Designing a minibinder against a SnoaL-like protein

A tryptophan on one strand of the target offers its broad indole ring to a binder. Nearby lie a tyrosine, several aliphatic and charged side chains, and loops containing proline. The target is a SnoaL-like domain-containing protein from Cutaneotrichosporon, and the binder has 88 residues. Every structure here is computed, as is every verdict on whether a change helps, harms or spares binding; nothing is measured.

Target sequence: MSVPAHIQSFVDDFYAKSDARDKAAWVDCFTPDANLDLAGKVGKGSEGIGKVCDGVWEGLARRQHHVHGIYINPAVENDVVVLGSIDMDRKDGIEIRGVEWGGRMQLKDGKLADYKVWVLPPPAKSG

Starting binder: MIKVKITIFDAYGKELKVKEAELDSEGLSKDEKVQKVLAFADKAFAEQAKGYFMLRGIINFKIDGKNYRINAVYVENTTFAVQVEVKQ

Co-folded model of the target and the binder:
């Protein structure tokens, strides 16, 4: 069985907007009073989320998410865990590859009401 | 009876625990049997979760002679989520 179509479409669109660094479009993916936690960088509402976005994207020339899996909470509608990796190129020339992340999404009315991201350190076994 | 094997890993794929059980399935529909497996797995992950920000796992079970596999994650603060592949 596959991931529900509305969840797959939202996830694809959300990370495409993040990779494009389209701040207005990305912030619009969230509900007006949404909570964001990007690995400890916390924002609330469109303004707060936009400020976190400004900080996270500062100094980057390119970013590319790779979604590895979408997992559905069987007990809670529209509660989702996404696992993936990210590649980033910094403007100072440093290249960052294969940083693993997880994200928990709570969707409401086709928008993201709560989004928490964590970053995984390199695997203990020679990552 | 539903034969269940749950293999629990840390976030990086290190095996932490294997739990095996047989669950009473008398009078249950297929959907009820799957829900019973998921409830058992949720509890098994919750018991393992102390000190782990995220767990990963594989739930193997057999219903009416057919084998099924569900991939799971358990995130601290009790979020149990699954990626279901049901083989008929």
């Amino acid at each position: 069985m596959s991931v529900p179509a509305h969840i797959q479409s939202f996830v694809d669109d959300f990370y495409a907007k993040s990779d494009a660094r389209d701040k207005a479009a990305w912030v619009d993916c969230f509900t007006p009073d949404a909570n964001l936690d990007l690995a400890g960088k916390v924002g609330k509402g469109s303004e707060g989320i936009g400020k976190v976005c400004d900080g996270v994207w500062e100094g980057l020339a390119r970013r590319q998410h790779h979604v590895h899996g979408i997992y559905i909470n069987p007990a809670v509608e529209n509660d989702v865990v996404v696992l993936g990796s990210i590649d980033m190129d910094r403007k100072d020339g440093i290249e960052i590859r294969g940083v693993e992340w997880g994200g928990r999404m709570q969707l409401k009315d086709g928008k993201l009401a709560d989004y928490k991201v964590w970053v995984l350190p390199p695997p203990a076994k020679s990552g | 009876m539903i034969k269940v094997k749950i293999t629990i890993f840390d976030a990086y794929g290190k095996e932490l625990k294997v739990k095996e059980a047989e669950l009473d399935s008398e009078g249950l529909s297929k959907d009820e049997k799957v829900q019973k497996v998921l409830a058992f797995a949720d509890k098994a992950f919750a018991e393992q979760a102390k000190g782990y920000f995220m767990l990963r796992g594989i739930i193997n079970f057999k219903i009416d002679g057919k084998n099924y596999r569900i991939n799971a994650v358990y995130v601290e603060n009790t979020t149990f989520a699954v990626q279901v592949e049901v083989k008929q």

At the start, the binder's fifth strand lies along target Tyr71 and Ile72, while binder loops reach target Trp118 and the prolines beyond it. Each step alters the incumbent, the best binder so far, and is compared with it.

We begin with alanine 72 to glutamate, valine 73 to threonine and valine 82 to alanine. In this variant, predicted recognition of the target is far poorer, and no reliable complex emerges. Binder Val73 rests against target Tyr71 and Val81, and binder Val82 against target Pro74. Adding polarity and trimming a side chain may weaken this nonpolar contact.

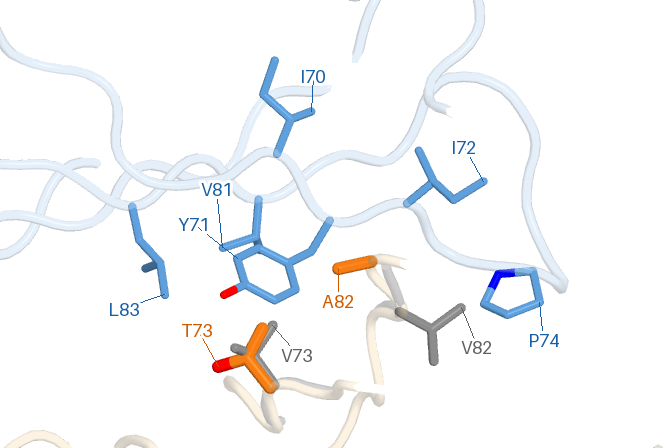
Valine 73 to threonine and valine 82 to alanine near target Tyr71, Pro74 and Val81, with old side chains gray, new ones orange and target residues blue. The close-ups each come from a single predicted structure, whose polar contacts are dashed; the text counts only contacts that most of the models share.

The variant with phenylalanine 53 to tryptophan and phenylalanine 80 to proline loses predicted affinity. The larger ring at 53 reaches target Leu120 as well as Trp118, but position 80 lets go of target Pro74, the binder shifts, and its Thr79 loses a hydrogen bond to target Arg104. Proline lacks a backbone NH and may distort the strand.

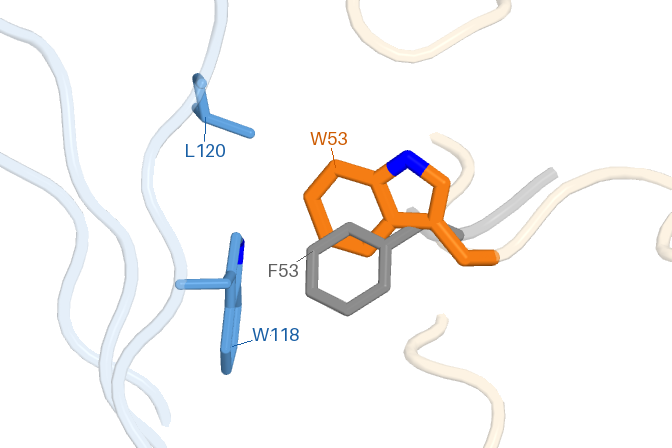
Phenylalanine 53 to tryptophan beside target Trp118 and Leu120.

The binder is next changed by tyrosine 12 to glutamine, methionine 54 to glutamine and alanine 72 to lysine. What follows for predicted binding is severe impairment, with no dependable placement. Binder Tyr12 lies against target Pro121 and Pro123, and binder Met54 against target Leu83, Trp118 and Leu120. Polar glutamine is probably a poor partner for either patch.

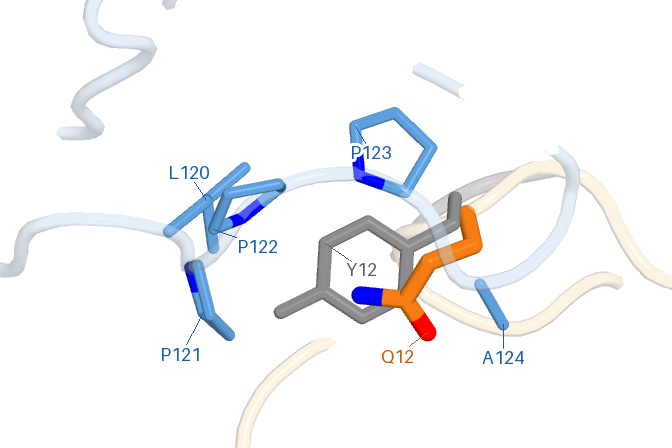
Tyrosine 12 to glutamine, overlaid on the earlier pose, near target Pro121 and Pro123.

The modeled complex suggests that leucine 38 to alanine with phenylalanine 80 to isoleucine greatly loosens binding. Both original side chains, one from the helix and one from the fifth strand, touch target Pro74. Both contacts disappear, and the new one between binder Ile80 and target Val81 apparently cannot compensate.

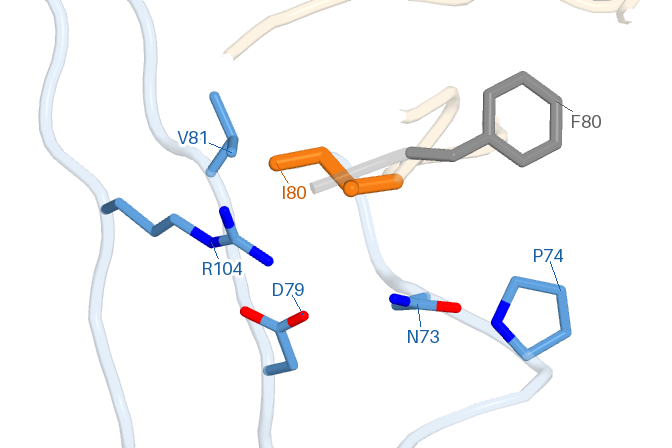
Phenylalanine 80 to isoleucine near target Pro74 and Val81.

For valine 73 to leucine with phenylalanine 80 to glutamine, the predicted outcome is a large loss. The binder cannot be placed with confidence. Leucine stays nonpolar but may fit differently against target Tyr71 and Val81, while glutamine removes the ring beside target Pro74.

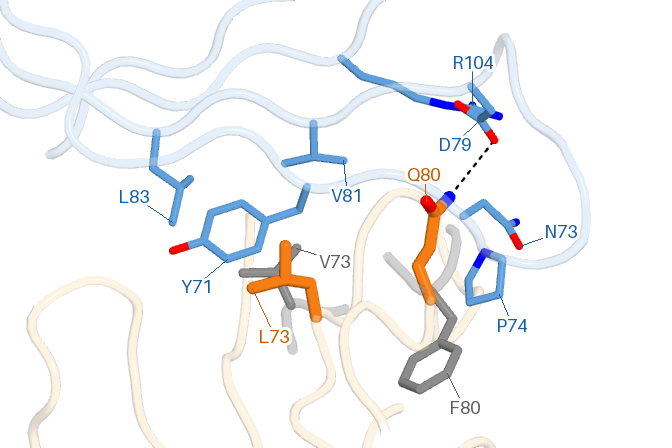
Valine 73 to leucine and phenylalanine 80 to glutamine near target Tyr71, Pro74 and Val81.

Now take alanine 72 to glutamate, phenylalanine 80 to serine and valine 82 to alanine. The predicted hold on the target is much looser, and the pose is uncertain. Two side chains that meet target Pro74 shrink together, plausibly burying less surface, while a charge appears at the fringe of target Tyr71.

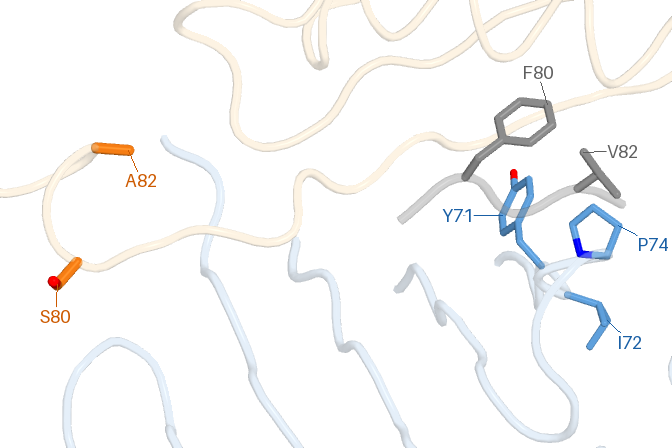
Phenylalanine 80 to serine and valine 82 to alanine, overlaid on the earlier pose, near target Ile72 and Pro74.

With phenylalanine 53 to asparagine and asparagine 77 to phenylalanine, predicted recognition is poorer. The binder's new Phe77 finds target Lys116, but its Asn53 no longer holds target Trp118. A ring against a flexible lysine seems a poor trade for one against an indole.

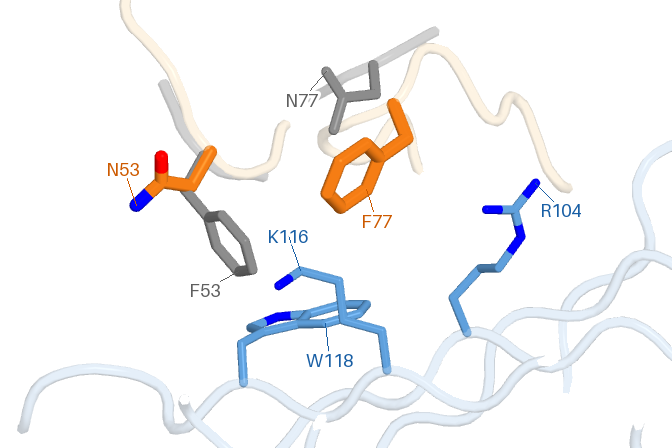
Phenylalanine 53 to asparagine and asparagine 77 to phenylalanine near target Lys116 and Trp118.

The variant with phenylalanine 53 to leucine and valine 82 to serine gains greatly in predicted affinity and becomes the incumbent. Binder Leu53 keeps the contact with target Trp118. Position 82 moves from target Pro74 to Tyr71, and its backbone hydrogen bond with target Ile72 passes to binder Ala81, suggesting that the strand has slid.

Binder Phe80 now nestles among target Tyr71, Ile72, Asn73, Asp79, Val80, Val81 and Arg104. Binder Thr79 gives up target Arg104, which, like target Lys116, forms a salt bridge with binder Glu76, and binder Ala11 reaches target Leu120. The better-enclosed ring may explain the gain, though neither change can be credited alone.

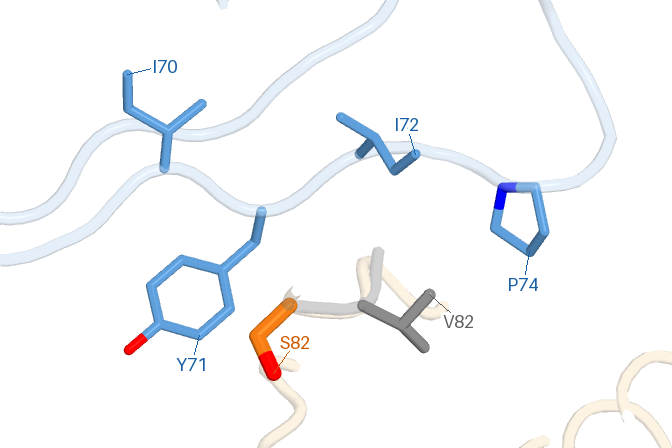
Valine 82 to serine near target Tyr71, Ile72 and Pro74.

The new incumbent is changed by tyrosine 52 to arginine and threonine 79 to isoleucine. No net effect on binding is predicted, and neither is kept. Position 52 makes no lasting target contact with either residue, and position 79 only grazes target Ile72, Asn73 and Pro74, so little is at stake.

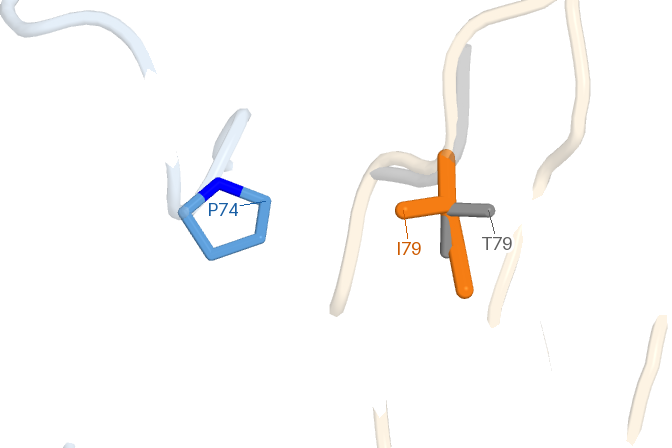
Threonine 79 to isoleucine beside target Pro74.

Modeling suggests that glutamine 35 to valine, glutamate 76 to tyrosine and phenylalanine 80 to isoleucine sharply loosen binding. No trustworthy pose results. Position 35 is peripheral, but tyrosine cannot replace the salt bridges to target Arg104 and Lys116, and branched isoleucine probably cannot fill the space of a flat ring.

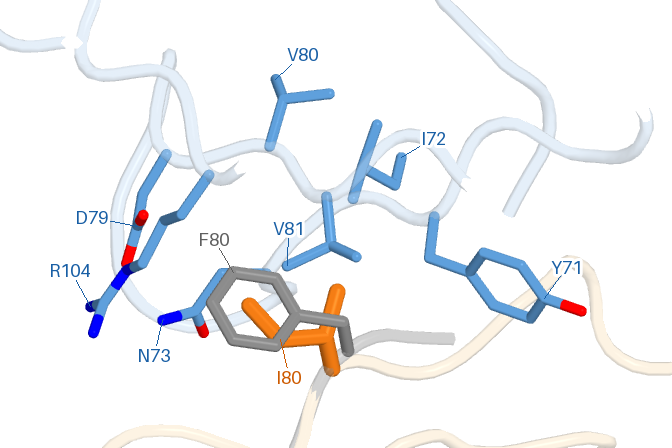
Phenylalanine 80 to isoleucine among target Tyr71, Ile72, Val81 and Arg104.

The computed outcome for valine 73 to arginine, valine 75 to alanine and phenylalanine 80 to threonine is a heavy loss. The arrangement of the complex is unresolved. A long, charged side chain replaces the valine against target Tyr71 and Leu83, while smaller ones face target Trp118 and the pocket by Val81. Each could weaken a nonpolar contact.

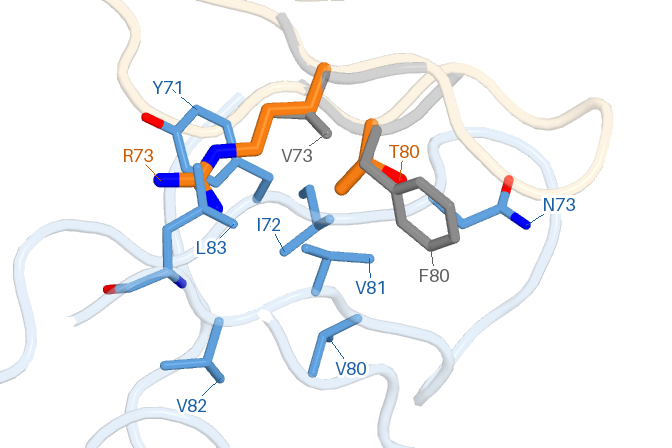
Phenylalanine 80 to threonine and valine 73 to arginine, overlaid on the earlier pose, near target Tyr71, Val81 and Leu83.

Next come valine 73 to alanine and alanine 81 to serine. The predicted hold is far looser. Binder Ala73 still touches target Tyr71 but no longer Leu83, and binder Tyr12 loses its packing with target Pro121. Binder Ser81 preserves the backbone bond to target Ile72, so lost side-chain contact is the likelier cause.

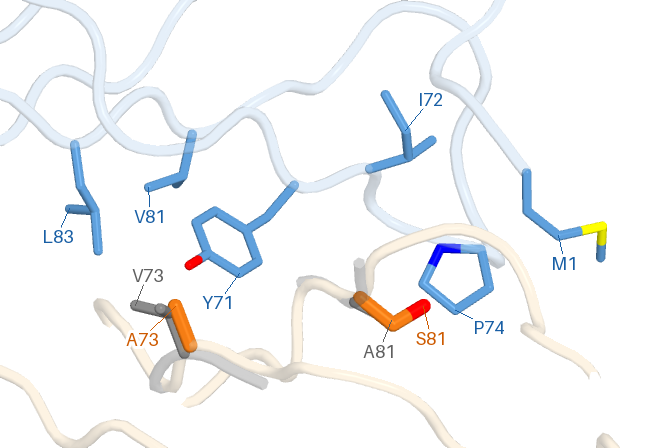
Alanine 81 to serine and valine 73 to alanine near target Tyr71, Ile72 and Leu83.

In the variant with phenylalanine 80 to alanine and alanine 81 to glycine, predicted recognition is much poorer. The backbone bond to target Ile72 again survives, but position 80 loses target Asn73, Asp79, Val80 and Arg104. A methyl group presumably leaves the pocket underfilled, and glycine may make the strand more flexible.

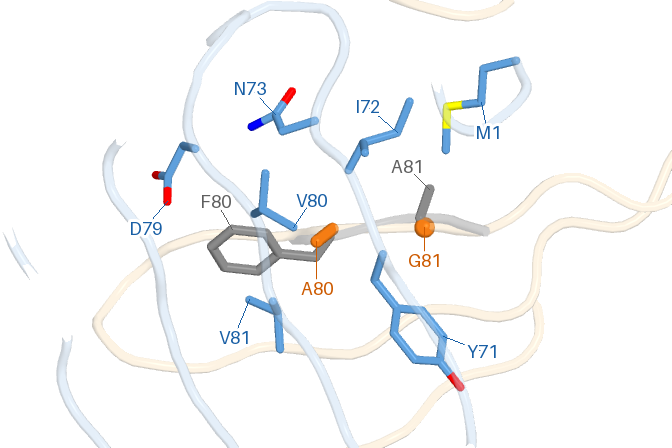
Phenylalanine 80 to alanine and alanine 81 to glycine near target Ile72, Asn73 and Val81.

The variant with valine 37 to isoleucine, threonine 79 to leucine and serine 82 to valine gains predicted affinity and takes over as incumbent. The changed residues keep much the same contacts: 37 stays off the target, 79 brushes it, and 82 remains on target Tyr71. Nearby, binder Ala81 now touches target Met1, and backbone pairing with that residue passes from binder Val84 to Gln83. Valine suits a strand and an aromatic neighbor, but the contacts do not single out a cause.

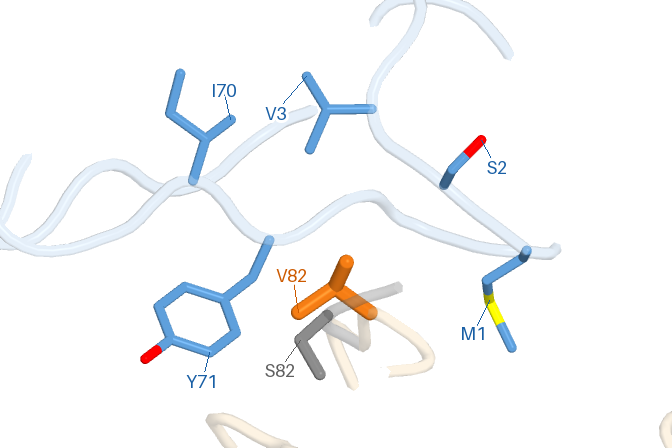
Serine 82 to valine near target Met1 and Tyr71.

This incumbent is changed by tyrosine 12 to serine, leucine 53 to alanine and leucine 79 to glycine. Severe impairment of binding is predicted, with no convincing complex. Binder Tyr12 both covers target Pro121 and Pro123 and hydrogen bonds to the Pro121 backbone. Serine is probably too short for that double role, and alanine offers target Trp118 little surface.

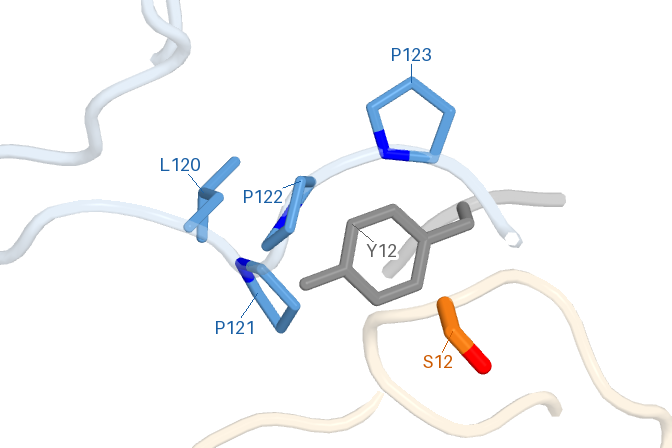
Tyrosine 12 to serine near target Pro121 and Pro123.

According to the model, leucine 53 to tryptophan, valine 73 to aspartate and phenylalanine 80 to serine loosen binding considerably. The binder's position is left in doubt. Aspartate brings a charge to target Tyr71 and Leu83, and serine removes the pocket-filling ring, so the effect of extra bulk beside target Trp118 cannot be separated out.

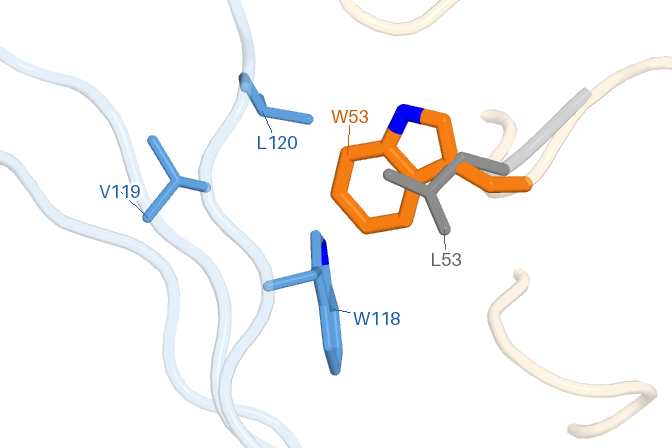
Leucine 53 to tryptophan, overlaid on the earlier pose, near target Trp118 and Leu120.

For alanine 11 to serine, leucine 79 to glycine and phenylalanine 80 to leucine, the expected outcome is a large loss. The binder shifts, its Leu80 only skims the target, and its Ser11 hardly reaches target Leu120. The salt bridge from binder Glu76 to target Arg104 also breaks. Being hydrophobic may not suffice at 80, although the neighboring glycine could share the blame.

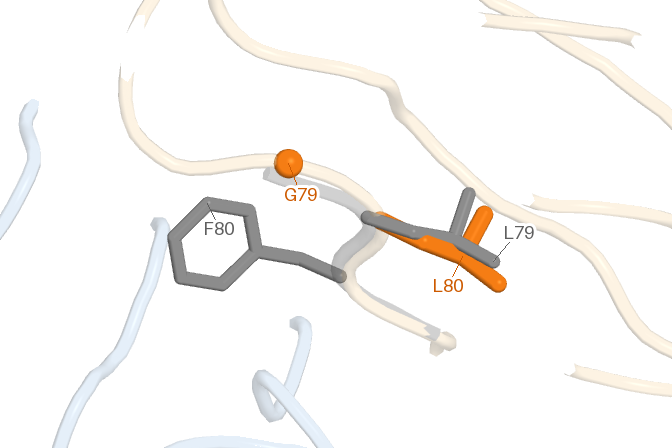
Phenylalanine 80 to leucine and leucine 79 to glycine, with the old binder overlaid on the new pose and no target residue near enough to draw.

Consider valine 34 to isoleucine, alanine 72 to asparagine and leucine 79 to phenylalanine. The predicted hold is much looser. These positions have only glancing contacts beforehand, with target Met1, Tyr71 and the stretch from Ile72 to Pro74 respectively, and lose little. The contacts do not explain so large a drop.

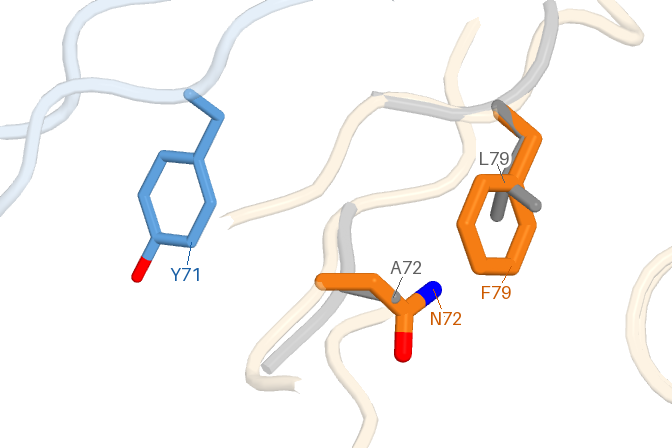
Leucine 79 to phenylalanine and alanine 72 to asparagine near target Tyr71.

The best design overall carries phenylalanine 53 to leucine, valine 37 to isoleucine and threonine 79 to leucine, with valine restored at 82. Its interface is confidently modeled, and its predicted binding is far better than at the start.

Final binder: MIKVKITIFDAYGKELKVKEAELDSEGLSKDEKVQKILAFADKAFAEQAKGYLMLRGIINFKIDGKNYRINAVYVENTLFAVQVEVKQ

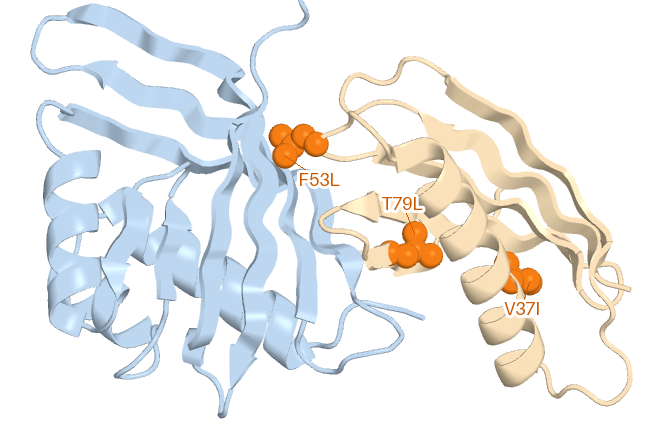
The final complex, with the target pale blue, the binder pale orange and side chains that differ from the start as orange spheres.

What does this target want? The predictions favor a binder strand paired with the backbone of target Ile72 and Met1, with phenylalanine at binder position 80 filling the pocket by target Tyr71 and Val81. They favor valines at binder positions 73 and 82 against target Tyr71, and medium nonpolar side chains, binder Leu53, Met54 and Val75, around target Trp118. At the edges, the preferred design sets binder Tyr12 on target Pro121 and Pro123, binder Leu38 on target Met1 and Pro74, binder Glu76 opposite target Arg104 and Lys116, and binder Arg56 opposite target Glu100.

Since changes always come in groups, these preferences are inferences. The predictions argue against replacing binder Phe80 or Val73, against small or polar substitutes at 12 and 53, against trading Ala72 for a larger polar residue, and against glycine or proline in the fifth strand.